Student: A histidine sits next to a cysteine at this site on the target, a bacterial glutaredoxin family protein. What suits the surface around it?

The target: MIPEVTLYQRAGCHLCEIALAQLSEIKRVHDFELTQVDIESSDELHALYLERIPVIALGGVELYDFEIDRADLESRLSAAAAR

The starting 94-residue minibinder: NLRELILKLIENPDGDLFKEINDELEKYDPDKVENELISLFEEILKEYGDNYTERDYYEILASFNQIVYLYFAEKSKERAKEVIKRLKKIAKER

Tutor: Every structure and outcome here is a computed prediction, untested by experiment. Mutated residues are the binder's, and the partners they touch are the target's. Each design builds on the running best, and its mutations carry forward only if it takes over.

Student: Glu59 forms a salt bridge with target Arg10, near Glu40; Tyr69 rests against Leu15, Phe66 and Glu67. Judge glycine in place of Glu59 with arginine in place of Tyr69: does predicted binding drop?

Tutor: Yes, sharply, and no reliable pose emerges. Losing either the salt bridge or the aromatic packing could explain it.

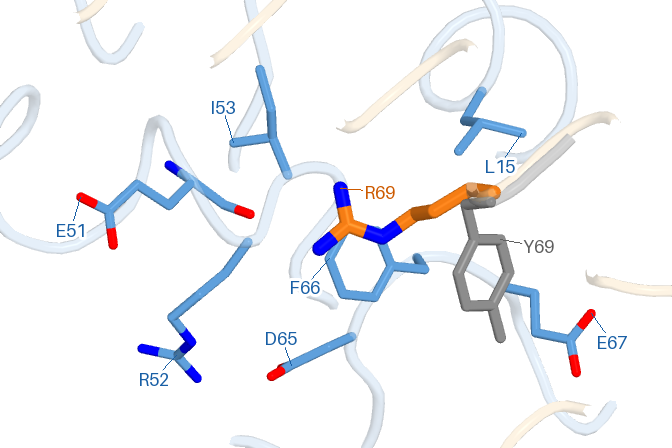
Arginine in place of Tyr69, overlaid on the earlier pose near target Leu15, Phe66 and Glu67, with the old side chain gray, the new orange and target residues blue. In every panel, a dashed line is a polar contact in that particular model; a bond that most other predictions lack is treated as absent in the text.

Student: Leu61 touches target Glu51. Does isoleucine in place of Leu61, again with arginine in place of Tyr69, make the binder less effective?

Tutor: Yes, far less in the prediction, again without a dependable pose. Suspicion falls on the shared arginine.

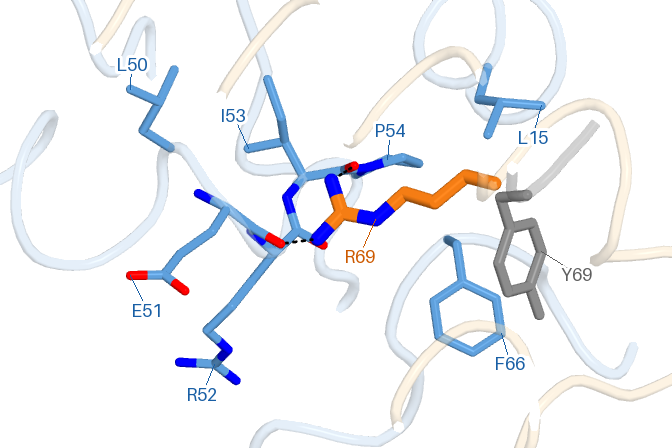
Arginine in place of Tyr69, near target Leu15 and Phe66.

Student: True or false: isoleucine in place of Leu61, alone, weakens the binder.

Tutor: False; predicted binding barely shifts. Isoleucine still touches Glu51, which implicates Arg69 in the previous loss.

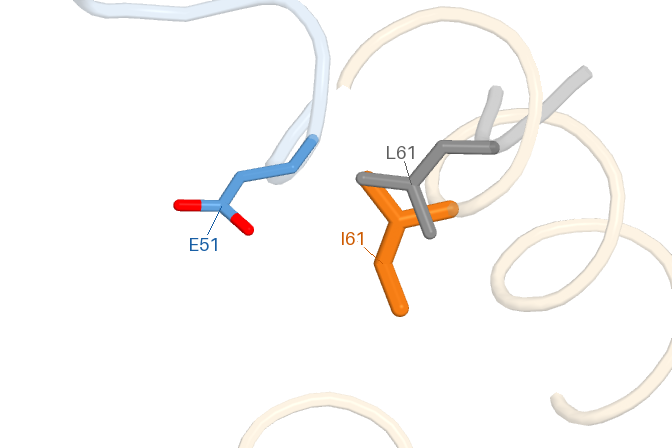
Isoleucine in place of Leu61, beside target Glu51.

Student: Tyr58 lies against target His46 and Leu50. Would arginine in place of Tyr58 disrupt binding?

Tutor: No, it enhances predicted binding and becomes the running best. Arginine hydrogen-bonds to the His46 and Ala47 backbones, touches Ala47 and Leu50, and pairs with Glu51. These gains probably outweigh binder Lys88 losing its Glu51 salt bridge.

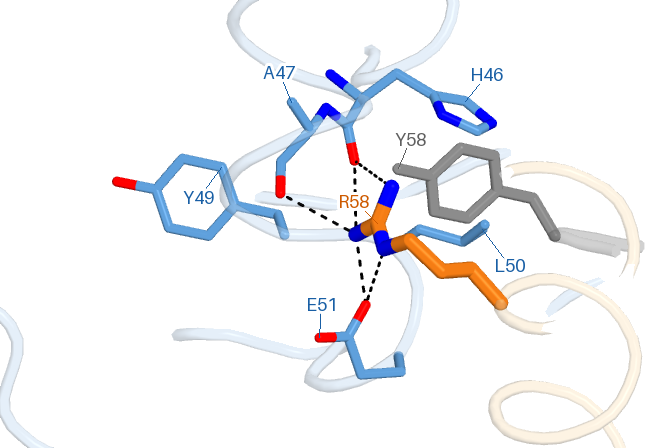
Arginine in place of Tyr58, near target His46, Ala47, Leu50 and Glu51.

Student: Gly15 grazes target His14, and Leu61 meets Glu51. Judge serine in place of Gly15 with valine in place of Leu61: does binding drop?

Tutor: No, it is predicted to climb greatly, and both mutations carry forward. Serine sits against His14 and hydrogen-bonds to it and Glu17, while valine keeps the Glu51 contact. Binder Arg58 loses its backbone bonds. The small hydroxyl plausibly suits this polar spot, though neither mutation is isolated.

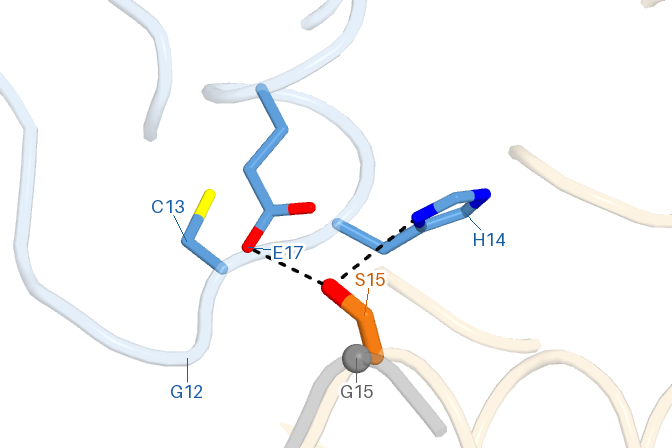
Serine in place of Gly15, near target His14 and Glu17.

Student: Arg55 pairs with target Glu40 and Asp43 and touches His46. Does leucine in place of Arg55, with leucine in place of Ser15, make the binder less effective?

Tutor: Yes, much less, as modelled. Leu15 touches Gly12, His14 and Glu17 without hydrogen bonds, and Leu55 has no stable partner. Both presumably give up useful polar interactions.

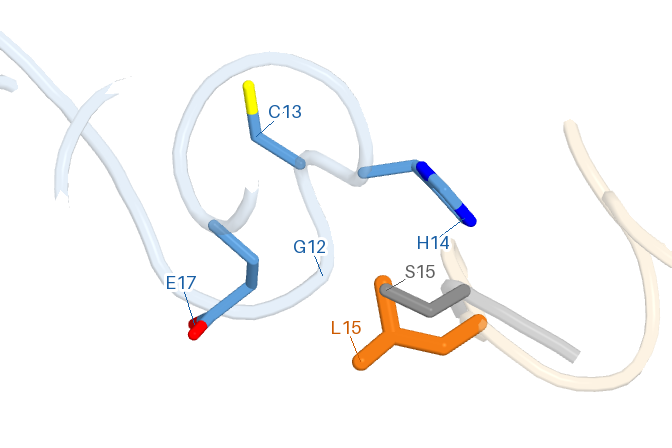
Leucine in place of Ser15, near target Gly12, His14 and Glu17.

Student: Pro13 nestles against target Arg10 and Gly12. True or false: aspartate in place of Pro13 weakens the binder.

Tutor: True, it is predicted to weaken, despite a new salt bridge with Arg10. The lost packing, including binder Lys19 against His14, may outweigh that pairing.

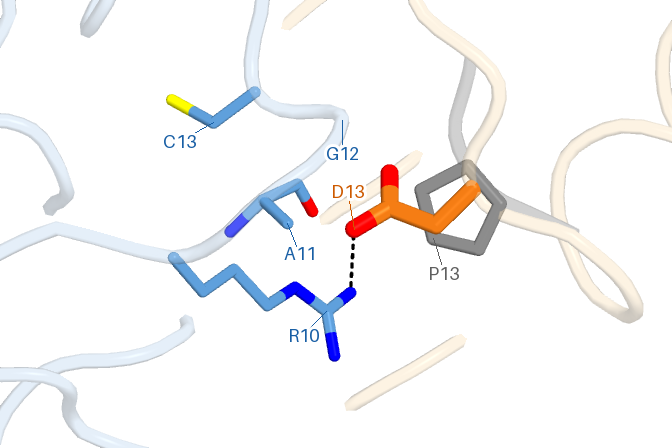
Aspartate in place of Pro13, near target Arg10 and Gly12.

Student: Phe18 leans on target His14, and Tyr57 brushes Glu51. Would glutamine in place of Phe18 with leucine in place of Tyr57 disrupt binding?

Tutor: No, predicted binding improves, making this the running best. Gln18 keeps the His14 contact and bonds to its backbone, while binder Ser15 gains a backbone bond with Gly12. Leu57 makes no lasting contact. The added bonds may help, but either mutation could contribute.

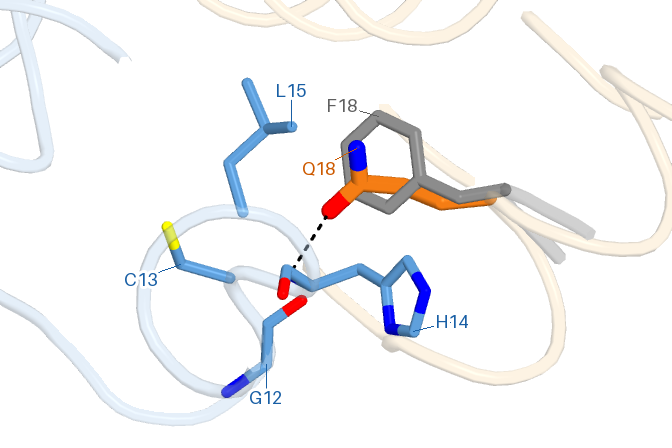
Glutamine in place of Phe18, near target His14.

Student: Ser15 now bonds to target Gly12, His14 and Glu17; Ala62 touches Leu50. Judge histidine in place of Ser15 with tyrosine in place of Ala62: does binding drop?

Tutor: Yes, it drops in the prediction. Tyr62 reaches Arg10, Leu50 and Ile53, but His15 only skims Gly12. The extra packing apparently cannot replace the lost hydrogen bonds.

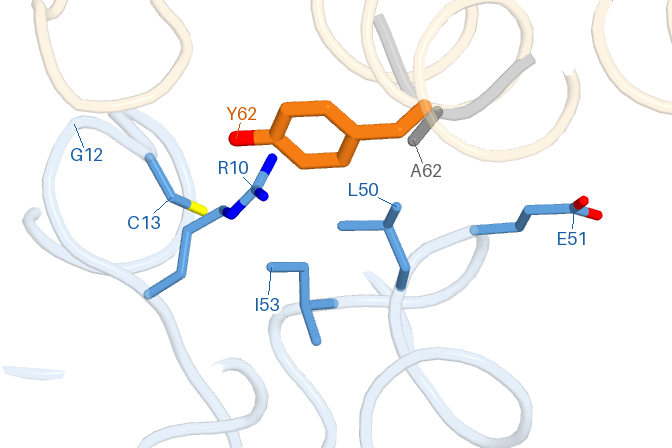
Tyrosine in place of Ala62, near target Arg10, Leu50 and Ile53.

Student: Glu74 has no consistent target contact. Does glutamine in place of Glu74 make the binder less effective?

Tutor: No, it is predicted to be about equally effective, probably because glutamine also stays out of the interface.

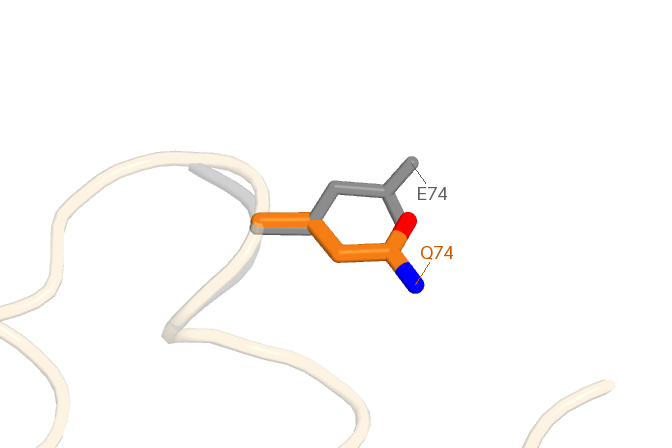
Glutamine in place of Glu74, with no target residue close enough to draw.

Student: Gln18 bonds to target His14, while Lys77 lies against Glu67 in a salt bridge. True or false: phenylalanine in place of Gln18 with leucine in place of Lys77 weakens the binder.

Tutor: True, computed binding weakens. Phe18 touches His14 without the backbone bond, and Leu77 hardly reaches Glu67. Either polar loss could be responsible.

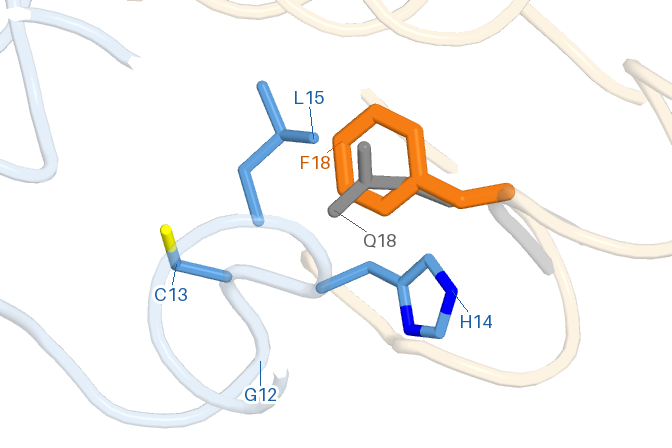
Phenylalanine in place of Gln18, near target His14.

Student: Asp14 shares a backbone hydrogen bond with target Gly12; Asn65 bonds to Glu51's backbone and touches Phe66. Would leucine in place of Asp14 with histidine in place of Asn65 disrupt binding?

Tutor: Yes, severely, by prediction. His65 keeps both contacts, but binder residues 13 to 15 lose their hold on Gly12. That suggests a disturbed loop, without clearing the histidine.

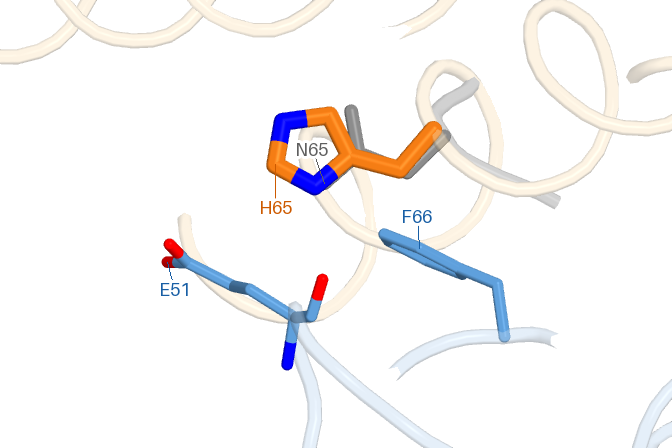
Histidine in place of Asn65, near target Glu51 and Phe66.

Student: Lys19 touches target His14; Gln66 touches Leu15 and bonds to Ile53's backbone. Judge tyrosine in place of Lys19 with tryptophan in place of Gln66: does binding drop?

Tutor: Yes, predicted binding falls steeply. Tyr19 still meets His14, while Trp66 contacts Arg10, Cys13 and Ile53 without the backbone bond. Binder Ser15 loses its bonds to Gly12 and His14, so the added bulk may displace neighbours.

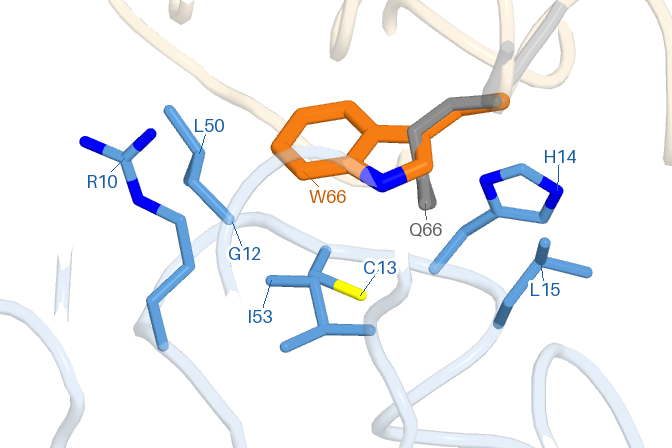
Tryptophan in place of Gln66, near target Arg10, Cys13, Leu15 and Ile53.

Student: Val61 touches target Glu51; Tyr69 covers Leu15, Phe66 and Glu67, now hydrogen-bonding to the last. Does arginine in place of Val61 with lysine in place of Tyr69 make the binder less effective?

Tutor: Yes, far less, as computed. Arg61 pairs with Glu51, and Lys69 touches Leu15 and Phe66 and bonds to the Arg52 and Asp65 backbones. However, binder Asn65 and Ile84 leave Phe66, and binder Lys88 loses a Glu51 salt bridge it had regained. The missing ring is a plausible cause.

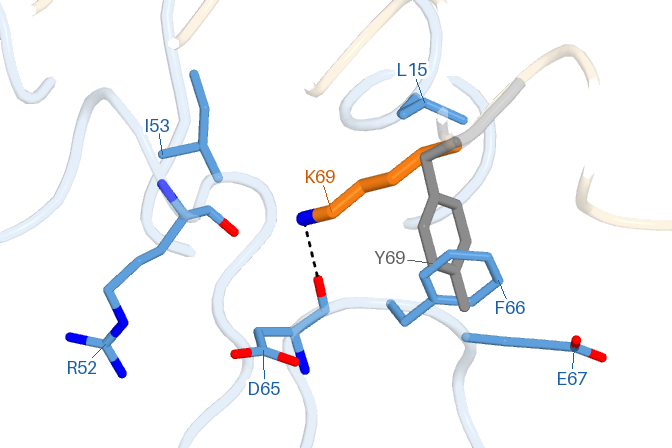
Lysine in place of Tyr69, near target Leu15, Arg52, Asp65 and Phe66.

Student: Tyr69 and Lys77 both engage target Glu67. True or false: glutamate in place of each weakens the binder.

Tutor: True, it is predicted to be far weaker, with no trustworthy pose. Both acids could repel Glu67, besides removing the ring and the salt bridge.

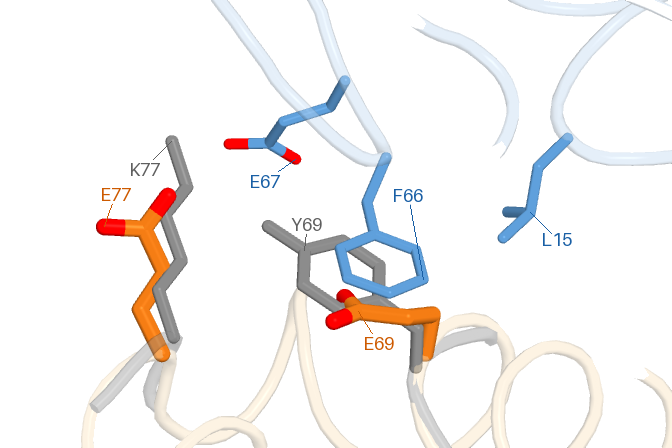
Glutamate in place of Tyr69 and Lys77, overlaid on the earlier pose near target Leu15, Phe66 and Glu67.

Student: Gln18 bonds to target His14, and Arg55 pairs with Glu40 and Asp43. Would histidine in place of each disrupt binding?

Tutor: Yes, modelled binding suffers greatly. His18 touches His14 without the backbone bond, His55 bonds to His46 but loses both salt bridges, and the binder's backbone bonds to Gly12 vanish. Shorter and mostly neutral, histidine probably substitutes poorly for arginine, though the blame may be shared.

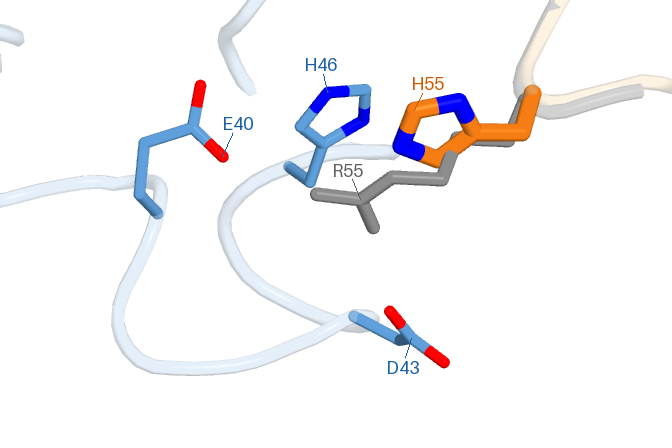
Histidine in place of Arg55, near target Glu40, Asp43 and His46.

Student: Judge threonine in place of Pro13, which touches target Arg10 and Gly12: does binding drop?

Tutor: No, predicted binding holds about steady. Threonine keeps both contacts and bonds to Gly12's backbone, perhaps offsetting the bond binder Asp14 loses there and reduced packing on target Leu15.

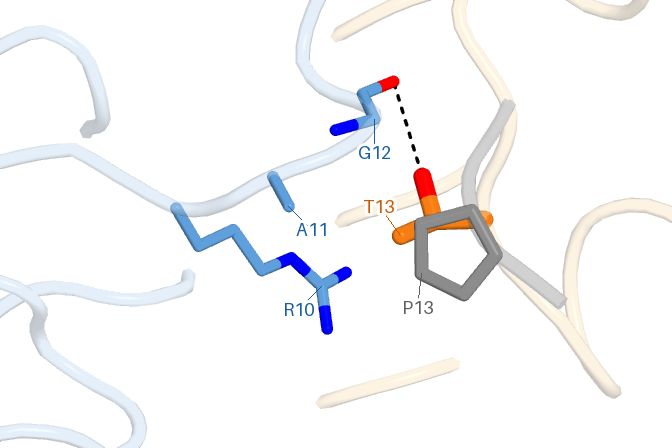
Threonine in place of Pro13, near target Arg10 and Gly12.

Student: Does glutamate in place of Gln18, a partner of target His14, make the binder less effective?

Tutor: No, about equally effective, as modelled. Glutamate preserves the packing and backbone bond with His14, so charge seems to matter little here.

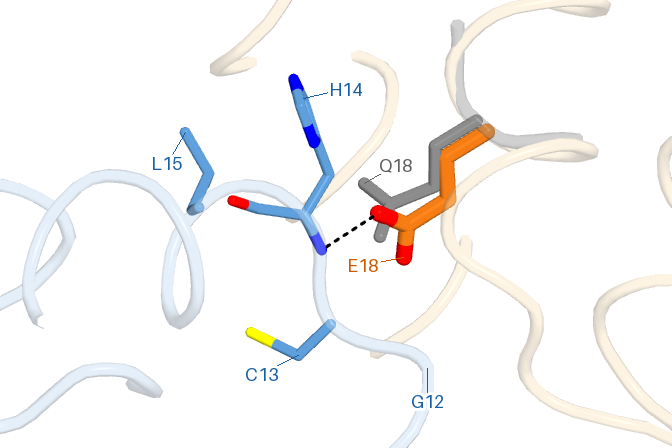
Glutamate in place of Gln18, near target His14.

Student: True or false: tyrosine in place of Ser15, which bonds to target Gly12, His14 and Glu17, weakens the binder.

Tutor: True, predicted binding is much weaker. Tyrosine keeps the Gly12 backbone bond but merely rests against His14 and Glu17, and binder Asp14 loses its Gly12 bond. The ring likely carries its hydroxyl too far out to replace serine's.

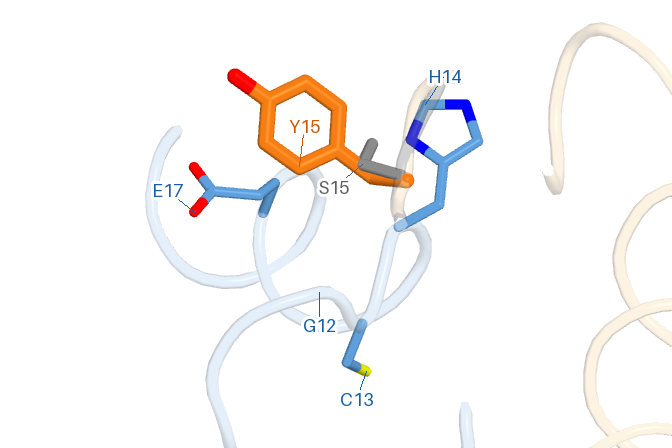
Tyrosine in place of Ser15, near target Gly12, His14 and Glu17.

Student: Which design ranks best overall?

Tutor: The one with serine in place of Gly15, glutamine in place of Phe18, leucine in place of Tyr57, arginine in place of Tyr58 and valine in place of Leu61. It is predicted to bind far better than the start.

Its sequence: NLRELILKLIENPDSDLQKEINDELEKYDPDKVENELISLFEEILKEYGDNYTERDLREIVASFNQIVYLYFAEKSKERAKEVIKRLKKIAKER

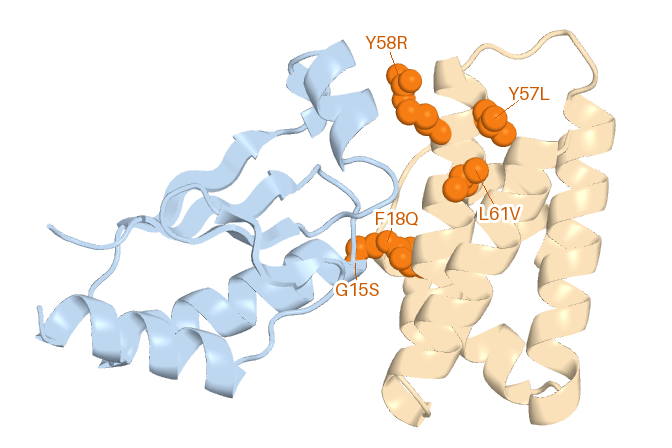
The whole final complex, target pale blue and binder pale orange, with side chains that differ from the start as orange spheres.

Student: So what does this target want?

Tutor: Around target Gly12, His14 and Glu17, the predictions favor close hydrogen bonding: a small serine at binder position 15, glutamine or glutamate at 18, and proline or threonine at 13 to keep the loop packed.

For the target's acids they favor positive partners on the binder: Arg55 for Glu40 and Asp43, Arg58, which ends up paired with Asp43, and Lys77 for Glu67. They also favor keeping binder Tyr69 over Leu15 and Phe66, and Gln66 at Ile53's backbone.

They disfavor bulk at 15, aspartate at 13 and, judging from paired mutations, charge at 69 or loss of Arg55. A new salt bridge or a larger side chain need not help if existing packing and hydrogen bonds are lost.